Client: The target is small ribosomal subunit protein eS24 from the TACK group: MELELVKRRENPLLQREEVVARIRFKGGTPSRREIREILARQLGKAPSNVFIRRISTDYGKEEATIMAMVYHSRAMALMIEPKHIVRRNEGGEAA
The starting binder is this nanobody: QVQLQESGGGLVQPGGSLRLSCAASGFSLSIYRLYWVRQAPEKGLEWVSTISESGNEIYYKDSVKGRFTVSRDNAKNTLYLQMNSLKPEDAAQYYCAAIHRRTYGDSVYRGQGTQVTVSS

The two are predicted to dock like this:
């Protein structure tokens, strides 16, 4: 799985970085956990600070566009991120 | 013109009280989750309080719990922060922020801030 950072914007007010990335893969779409971990590694951040908002796949392509919020601290993320996004990223529920 | 304007900051002695206001113009606060954040010397922006769109979920940073009270008046398009028992460590520039959270991106507004100074 290869990941390209498409866009990064710092938001000091919300103590987060707003990220758009593209991944290329073989086989089925990688899990949310897998994407979260590789994105965190690429950004030099702990996976617990990374919250994927959307995974968008194009029909017939082995690539996806990732929209994520990367917080300076998990405490800040929990105050700002919608609860269903937090559950999706930490709870292991359906992606 | 769309903006948030904080007011009510000033100089107080330790133990004193201030009431901050944040008035919105050019848009309605009713669908926004509202925040107070502050910036203290030698620290980054620090979250202080959150109040939900309807006012039924309210959260505080532990160090201000019991001393600060956040409220909103959607009819007056205004957010408030009542600060009691102020301490020197509460001195900061205080900002209000309004966030409409969306899957594909948030709509965010922030004011210019109001200064709170606590003399000791």
């Amino acid at each position: 799985m290869e990941l390209e950072l498409v866009k990064r914007r710092e938001n000091p007010l919300l103590q987060r970085e707003e990220v758009v990335a593209r991944i290329r893969f073989k086989g089925g779409t990688p899990s949310r956990r897998e994407i979260r971990e590789i994105l965190a590694r690429q950004l030099g951040k702990a996976p617990s600070n990374v919250f994927i908002r959307r995974i968008s796949t194009d029909y017939g392509k082995e690539e996806a566009t990732i929209m994520a919020m990367v917080y300076h601290s998990r405490a800040m993320a929990l105050m700002i991120e919608p609860k269903h996004i937090v559950r999706r990223n930490e709870g292991g529920e359906a992606a | 013109q769309v903006q948030l304007q904080e007011s009510g900051g000033g100089l107080v002695q330790p133990g004193g009280s201030l009431r901050l206001s944040c008035a919105a113009s050019g848009f309605s606060l009713s669908i926004y989750r509202l925040y107070w954040v502050r910036q203290a010397p030698e620290k980054g922006l620090e979250w202080v309080s959150t109040i939900s769109e309807s006012g039924n979920e309210i959260y505080y940073k532990d160090s201000v719990k019991g001393r600060f009270t956040v409220s909103r008046d959607n009819a007056k398009n205004t957010l408030y922060l009542q600060m009691n028992s102020l301490k020197p460590e509460d001195a900061a520039q205080y900002y209000c922020a309004a966030i409409h959270r969306r899957t594909y991106g948030d709509s965010v507004y922030r004011g210019q801030g109001t200064q709170v100074t606590v003399s000791s």
Where do they meet?

Consultant: With each chain numbered sequentially, the target offers a hydrophobic loop at Pro12, Leu13 and Leu14, a helix bearing Met76, Met79 and Ile80, and strands carrying Arg16, Arg53 and Arg54. All structures and binding effects here are computed, with no experimental test.

Client: Indicate whether Ser28Thr with Thr103Asp raises, lowers or preserves binding.

Consultant: The pair preserves predicted binding, so the starting design remains the parent sequence. Binder position 28 in CDR1 has no steady contact either way, and position 103 in CDR3 only grazes target Arg53, Arg54 and Met67. The new acid forms no salt bridge.

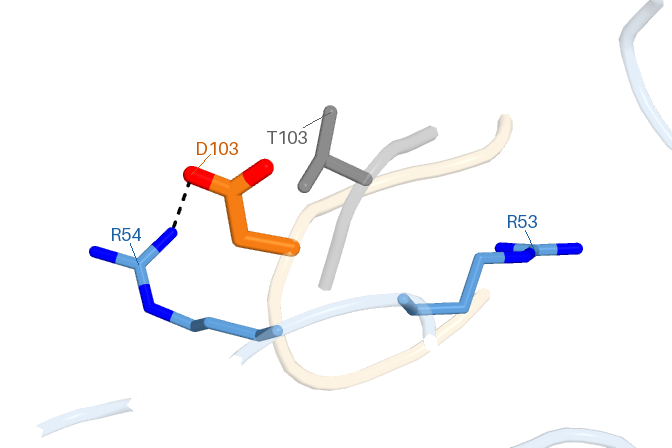
Thr103Asp near target Arg53 and Arg54, with the old side chain gray, the new one orange and target residues blue. In every panel, a dashed line is a polar contact in that particular model; some don't hold up in repeat predictions, and the text doesn't count them.

Client: Compared with the parent sequence, does the Ser54Asp and Val108Leu candidate have improved binding?

Consultant: No, modelled binding is on a par, and neither swap is kept. Binder position 54 in CDR2 stays off the target. The larger leucine in CDR3 settles against target Leu13, and binder Arg101 gains a hydrogen bond to the target's Glu81 backbone, without evident benefit.

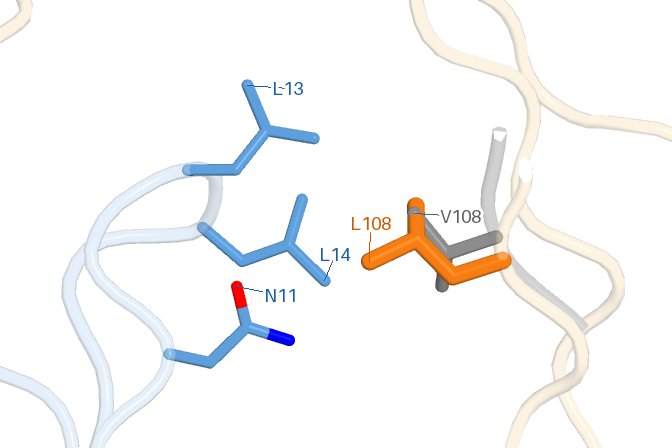
Val108Leu beside target Asn11, Leu13 and Leu14.

Client: Is Tyr35Phe with Val108Ile predicted to bind less well than the parent sequence?

Consultant: No, it is predicted to bind better, and this becomes the parent sequence. Binder position 35 in CDR1 sheds its hydroxyl and still rests on target Ile80, while Ile108 packs against target Leu14, which valine only brushed. Binder Arg101 adds contacts with target Ile80 and Glu81, and the binder's Thr103 backbone bonds to target Arg53. Both swaps plausibly suit the greasy surface, but their effects can't be separated.

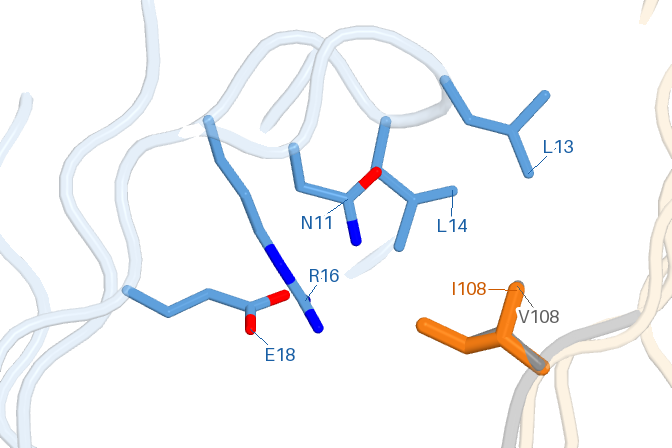
Val108Ile among target Leu13, Leu14 and Arg16.

Client: Tell me if Ala97Met with Asp106Gln compromises binding.

Consultant: Yes, predicted binding is severely compromised. In the parent's CDR3, Ala97 sits against target Leu13, and Asp106 forms salt bridges with target Arg16 and Arg53. The candidate has no reliable placement, so crowding by methionine and loss of the negative charge are only possible causes.

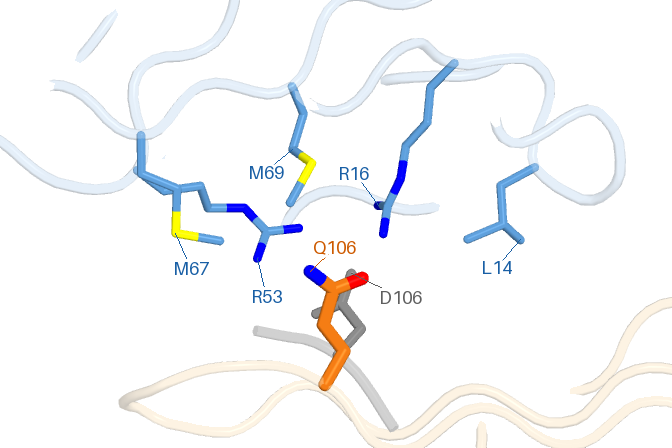
Asp106Gln overlaid on the parent's pose, near target Arg16 and Arg53.

Client: What does Arg33His with Ile108Gln do to affinity?

Consultant: It lowers predicted affinity. Binder His33 in CDR1 engages target Met79, which arginine only skimmed, and polar Gln108 lies against target Leu13 instead of Leu14. The nanobody shifts, and its Phe35 and Arg101 lose their packing against target Ile80, suggesting a poorer fit on the helix.

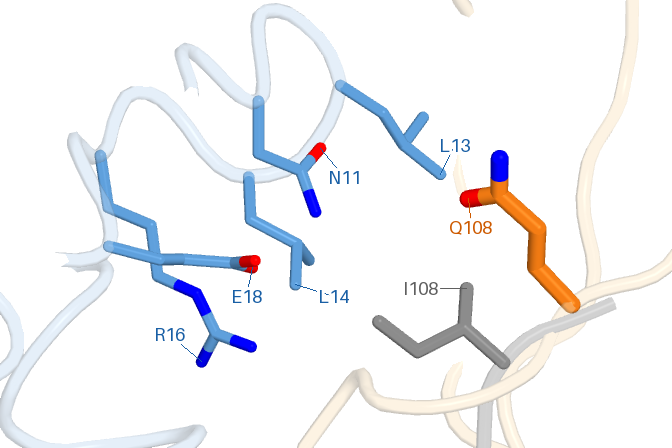
Ile108Gln beside target Leu13, Leu14 and Arg16.

Client: Hypothetically, would Thr50Val with Arg101Lys make binding worse or better?

Consultant: Worse, by the predictions. Binder Val50 in CDR2 gains packing against target Met79. However, Arg101 in CDR3 hydrogen-bonds to the target backbone at Ile80 and Glu81, whereas lysine merely brushes target Pro82. Arginine's broad, flat head may be hard to replace here.

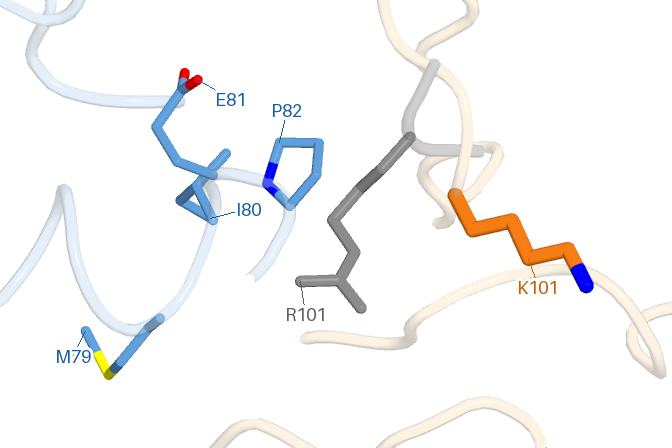
Arg101Lys with target Ile80, Glu81 and Pro82.

Client: Does Arg33Asn with Tyr104Arg raise, lower or preserve binding?

Consultant: It lowers modelled binding sharply. Binder Tyr104 in CDR3 lies against target Arg54, but its replacement only grazes target Pro82 and His84, perhaps repelled by the basic strand. Binder Asn33 reaches target Met79, yet the nanobody moves and its framework Trp47 loses that same methionine.

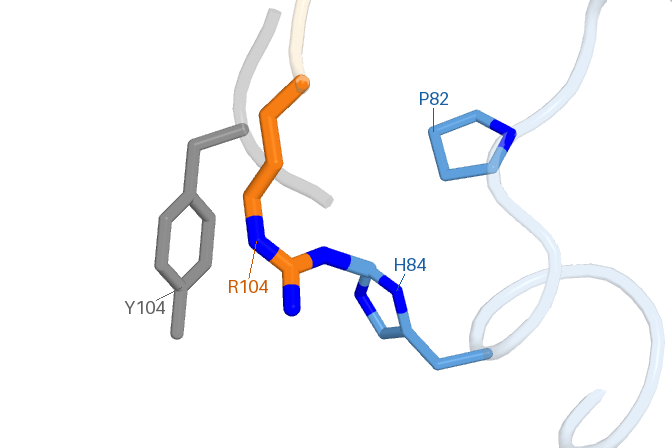
Tyr104Arg near target Pro82 and His84, with the old binder overlaid on the new pose.

Client: Does Ile99Phe improve binding over the parent sequence?

Consultant: No, predicted binding declines steeply. Binder Ile99 in CDR3 nestles against target Leu14, and with phenylalanine no dependable arrangement emerges. Both residues are hydrophobic, so the ring's size or shape is the likely problem.

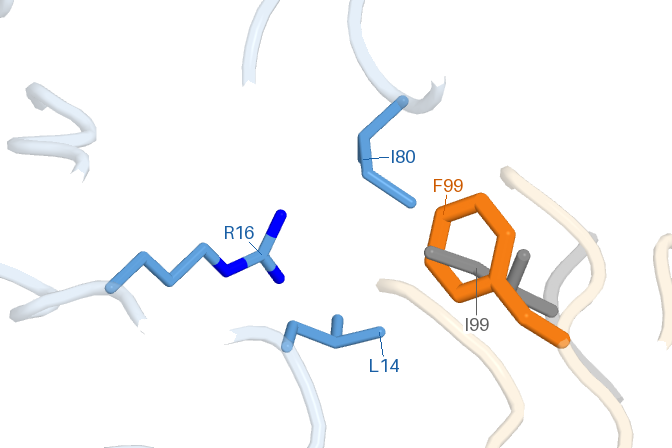
Ile99Phe among target Leu14, Arg16 and Ile80.

Client: Would one expect the Arg101Asn and Asp106Glu candidate to bind less well?

Consultant: Yes, its predicted binding is weaker. Binder Glu106 keeps both salt bridges to target Arg16 and Arg53. The short Asn101 still meets target Pro82 but loses the bonds to the target backbone, and binder Arg102 and Thr103 lose theirs to target Arg53. Either swap could be unsettling CDR3.

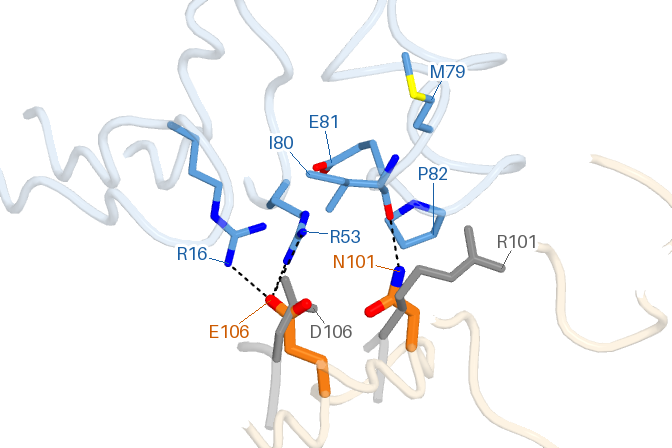
Arg101Asn and Asp106Glu with target Arg16, Arg53, Ile80, Glu81 and Pro82.

Client: Tell me if Arg101Trp with Asp106Trp compromises binding.

Consultant: Yes, heavily, in the predictions. Two bulky rings replace the binder's hydrogen-bond donor to the target backbone and its partner for target Arg16 and Arg53. The candidate can't be placed reliably, which could reflect lost polar contacts, crowding or both.

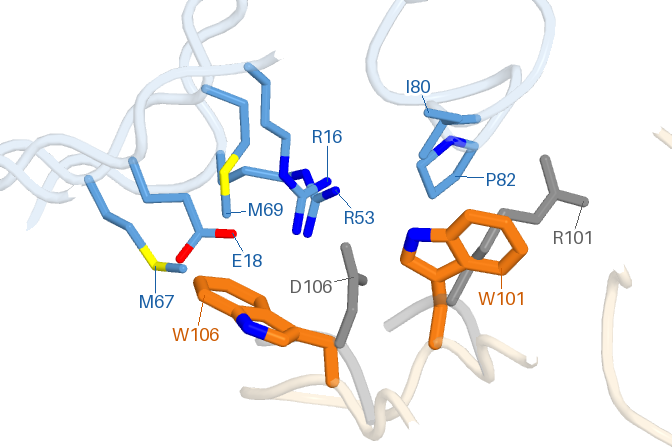
Arg101Trp and Asp106Trp overlaid on the parent's pose, near target Arg16, Arg53, Ile80 and Pro82.

Client: Tell me what Tyr104Trp with Asp106Ile does to affinity.

Consultant: It greatly lowers computed affinity. No trustworthy complex emerges. Tryptophan might still lie against target Arg54 as tyrosine does, but isoleucine cannot form the aspartate's salt bridges, making it the likelier culprit on chemical grounds.

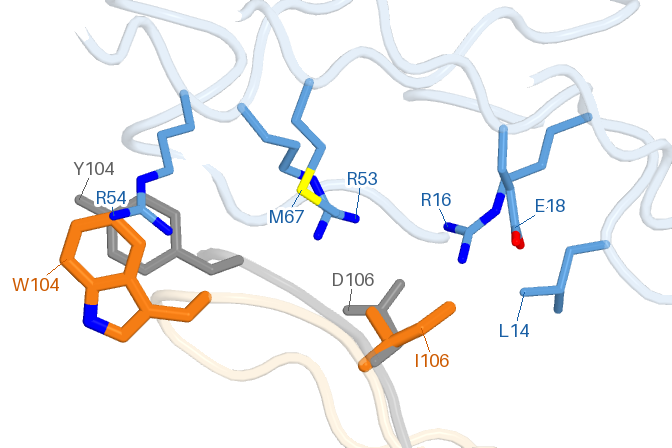
Tyr104Trp and Asp106Ile overlaid on the parent's pose, near target Arg16, Arg53 and Arg54.

Client: Would Gly105Ala with Asp106Tyr make this binder worse or better?

Consultant: Its predicted binding is much worse. Binder Gly105 in CDR3 skims target Arg53 and Met67, and alanine may restrict the loop, though the candidate's contacts are too uncertain to read. As with the other uncharged replacements for binder Asp106, losing the salt bridges is a plausible cause.

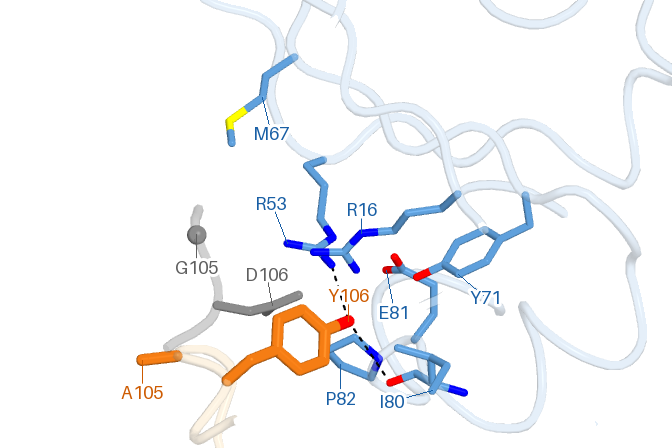
Gly105Ala and Asp106Tyr near target Arg16, Arg53 and Met67.

Client: Indicate whether Ile99Val with Thr103Asp raises, lowers or preserves binding.

Consultant: The pair raises predicted binding, and both swaps enter the parent sequence. The binder's smaller Val99 still meets target Leu14. Its Asp103 keeps threonine's hydrogen bond to target His84 but loses the backbone bond to target Arg53. These contacts don't explain the gain. Thr103Asp appears in an earlier neutral pair, which hints at valine without proving it.

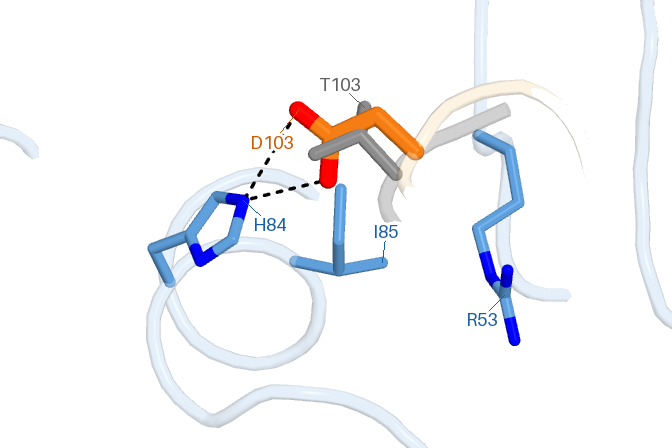
Thr103Asp with target Arg53, His84 and Ile85.

Client: Against this parent sequence, does Arg33His with Ile108Val improve binding?

Consultant: No, modelled binding falls a long way. Binder His33 loses arginine's light touch on target Met79, while position 108 only brushes the target's leucine loop before and after. The nanobody shifts, and its Arg101 loses the bond to the target's Glu81 backbone. Such small local changes hardly account for the drop.

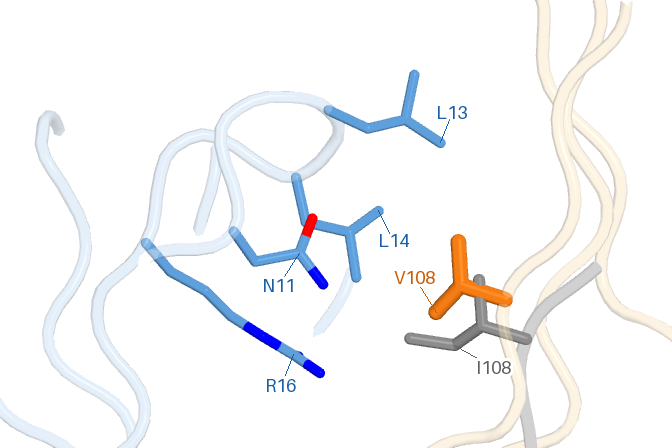
Ile108Val beside target Asn11, Leu13, Leu14 and Arg16.

Client: Is the Arg33Lys candidate expected to bind less well?

Consultant: No, it is expected to bind better, and lysine joins the parent sequence. It lies against target Met79, which arginine only grazed. Binder Phe35, Thr50 and Val99 also gain packing against target Met76, Met79 and Ile80, respectively. Binder Arg101 gives up its two bonds to the target backbone, and binder Arg110 leaves target Leu13. The slimmer lysine may allow a snugger fit on the helix that outweighs those losses.

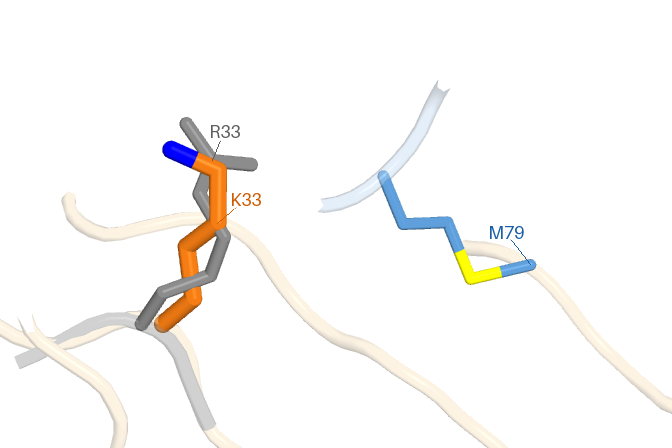
Arg33Lys beside target Met79.

Client: Does Ser28Thr with Phe35Tyr compromise binding?

Consultant: Yes, expected binding suffers badly. The parent's Phe35 sits among target Leu14, Met76 and Ile80, while its Ser28 makes no steady contact. The candidate has no convincing placement, possibly because a hydroxyl is costly to bury in that nonpolar patch.

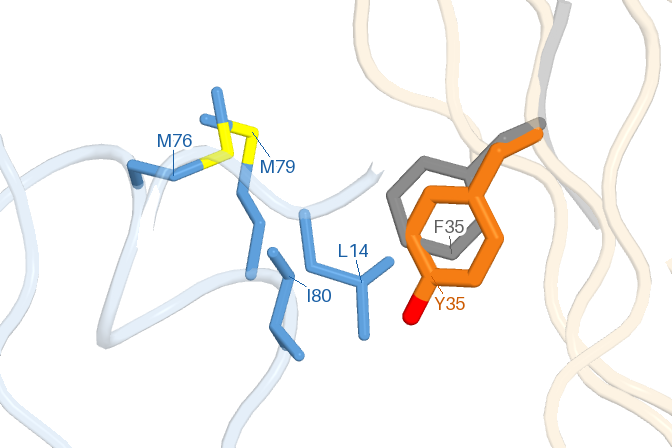
Phe35Tyr among target Leu14, Met76, Met79 and Ile80.

Client: What does Tyr59Met with Asp103Phe do to affinity?

Consultant: It lowers predicted affinity by a wide margin. Binder Met59 in CDR2 keeps tyrosine's contact with target Met79 and adds Ala75, while binder Phe103 scarcely reaches target Arg53. Binder Trp47 and Arg101 lose packing against target Met79 and Glu81, respectively. Removing the ring from the helix face or the acid from a basic region could each contribute.

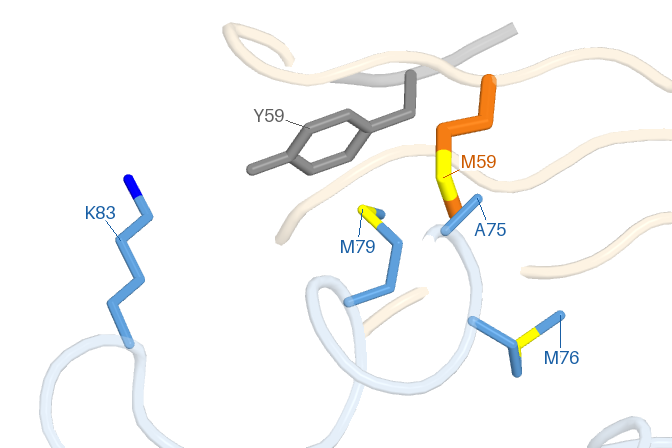
Tyr59Met near target Ala75, Met76, Met79 and Lys83.

Client: Hypothetically, would Phe35Tyr with Arg102Gly make binding worse or better?

Consultant: Far worse, as modelled. No credible binding mode emerges. Binder Arg102 in CDR3 bonds to target Arg53 through its backbone, which glycine could also do, but glycine may loosen the loop. The added hydroxyl at binder position 35 is again a suspect.

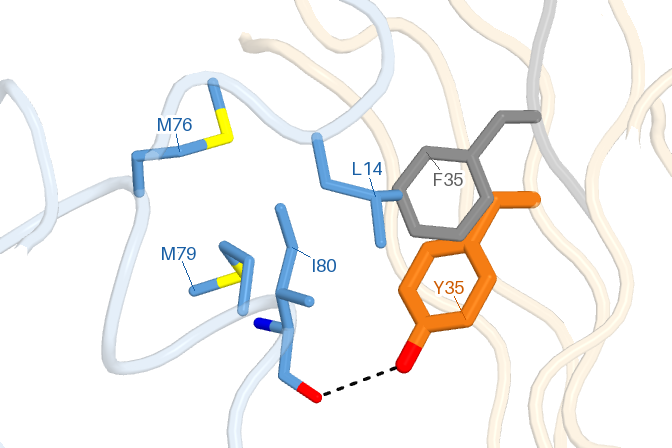
Phe35Tyr beside target Leu14, Met76 and Ile80.

Client: Does Phe35Tyr with Ile108Val raise, lower or preserve binding?

Consultant: It lowers predicted binding drastically. The complex again can't be placed with confidence. Binder Ile108 touches the target only lightly, so suspicion falls on the tyrosine these three candidates share. The starting design does accommodate Tyr35, so any penalty probably depends on the closer helix packing that comes with later swaps.

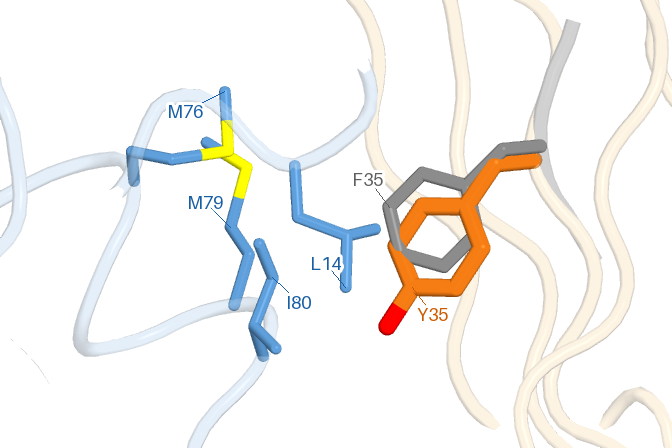
Phe35Tyr with target Leu14, Met76, Met79 and Ile80.

Client: Which design is best overall?

Consultant: The one carrying Arg33Lys, Tyr35Phe, Ile99Val, Thr103Asp and Val108Ile. It is predicted to bind far better than the start, with moderate confidence in its interface. Its sequence is: QVQLQESGGGLVQPGGSLRLSCAASGFSLSIYKLFWVRQAPEKGLEWVSTISESGNEIYYKDSVKGRFTVSRDNAKNTLYLQMNSLKPEDAAQYYCAAVHRRDYGDSIYRGQGTQVTVSS

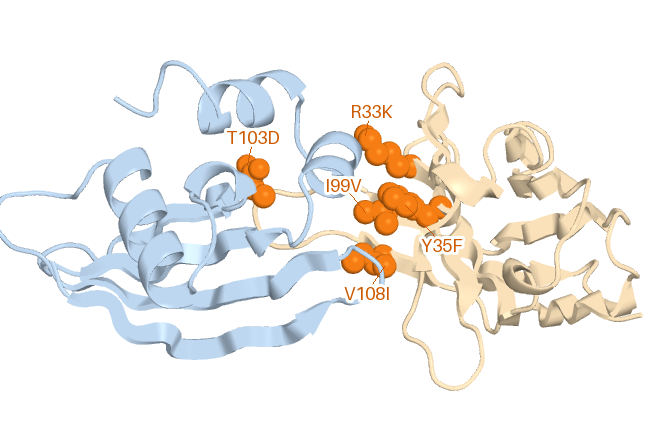
The final complex, with the target pale blue, the binder pale orange and side chains that differ from the start as orange spheres.

Client: What does this target want from a binder?

Consultant: The predictions favor closely fitted nonpolar packing beside a charged anchor. On the target's Met76, Met79 and Ile80, they favor binder Phe35 and Lys33, supported by Trp47, Thr50 and Tyr59. Against the target's Pro12 to Leu14 loop, they favor aliphatic binder residues: Val37, Leu45, Ala97 and a compact Val99, with Ile108 nearby.

For the basic strands, they favor an acid at binder position 106 to pair with target Arg16 and Arg53, and binder Tyr104 against target Arg54. Binder Arg101 rests on target Pro82 and forms a salt bridge with target Glu81, while binder Glu57 pairs with target Lys83.

In the binder, they disfavor phenylalanine at 99, an uncharged residue at 106, arginine at 104, replacing Arg101, and restoring the hydroxyl at 35 in the final setting. Only Arg33Lys and Ile99Phe appear alone, so the other preferences are inferred from paired swaps or modelled contacts.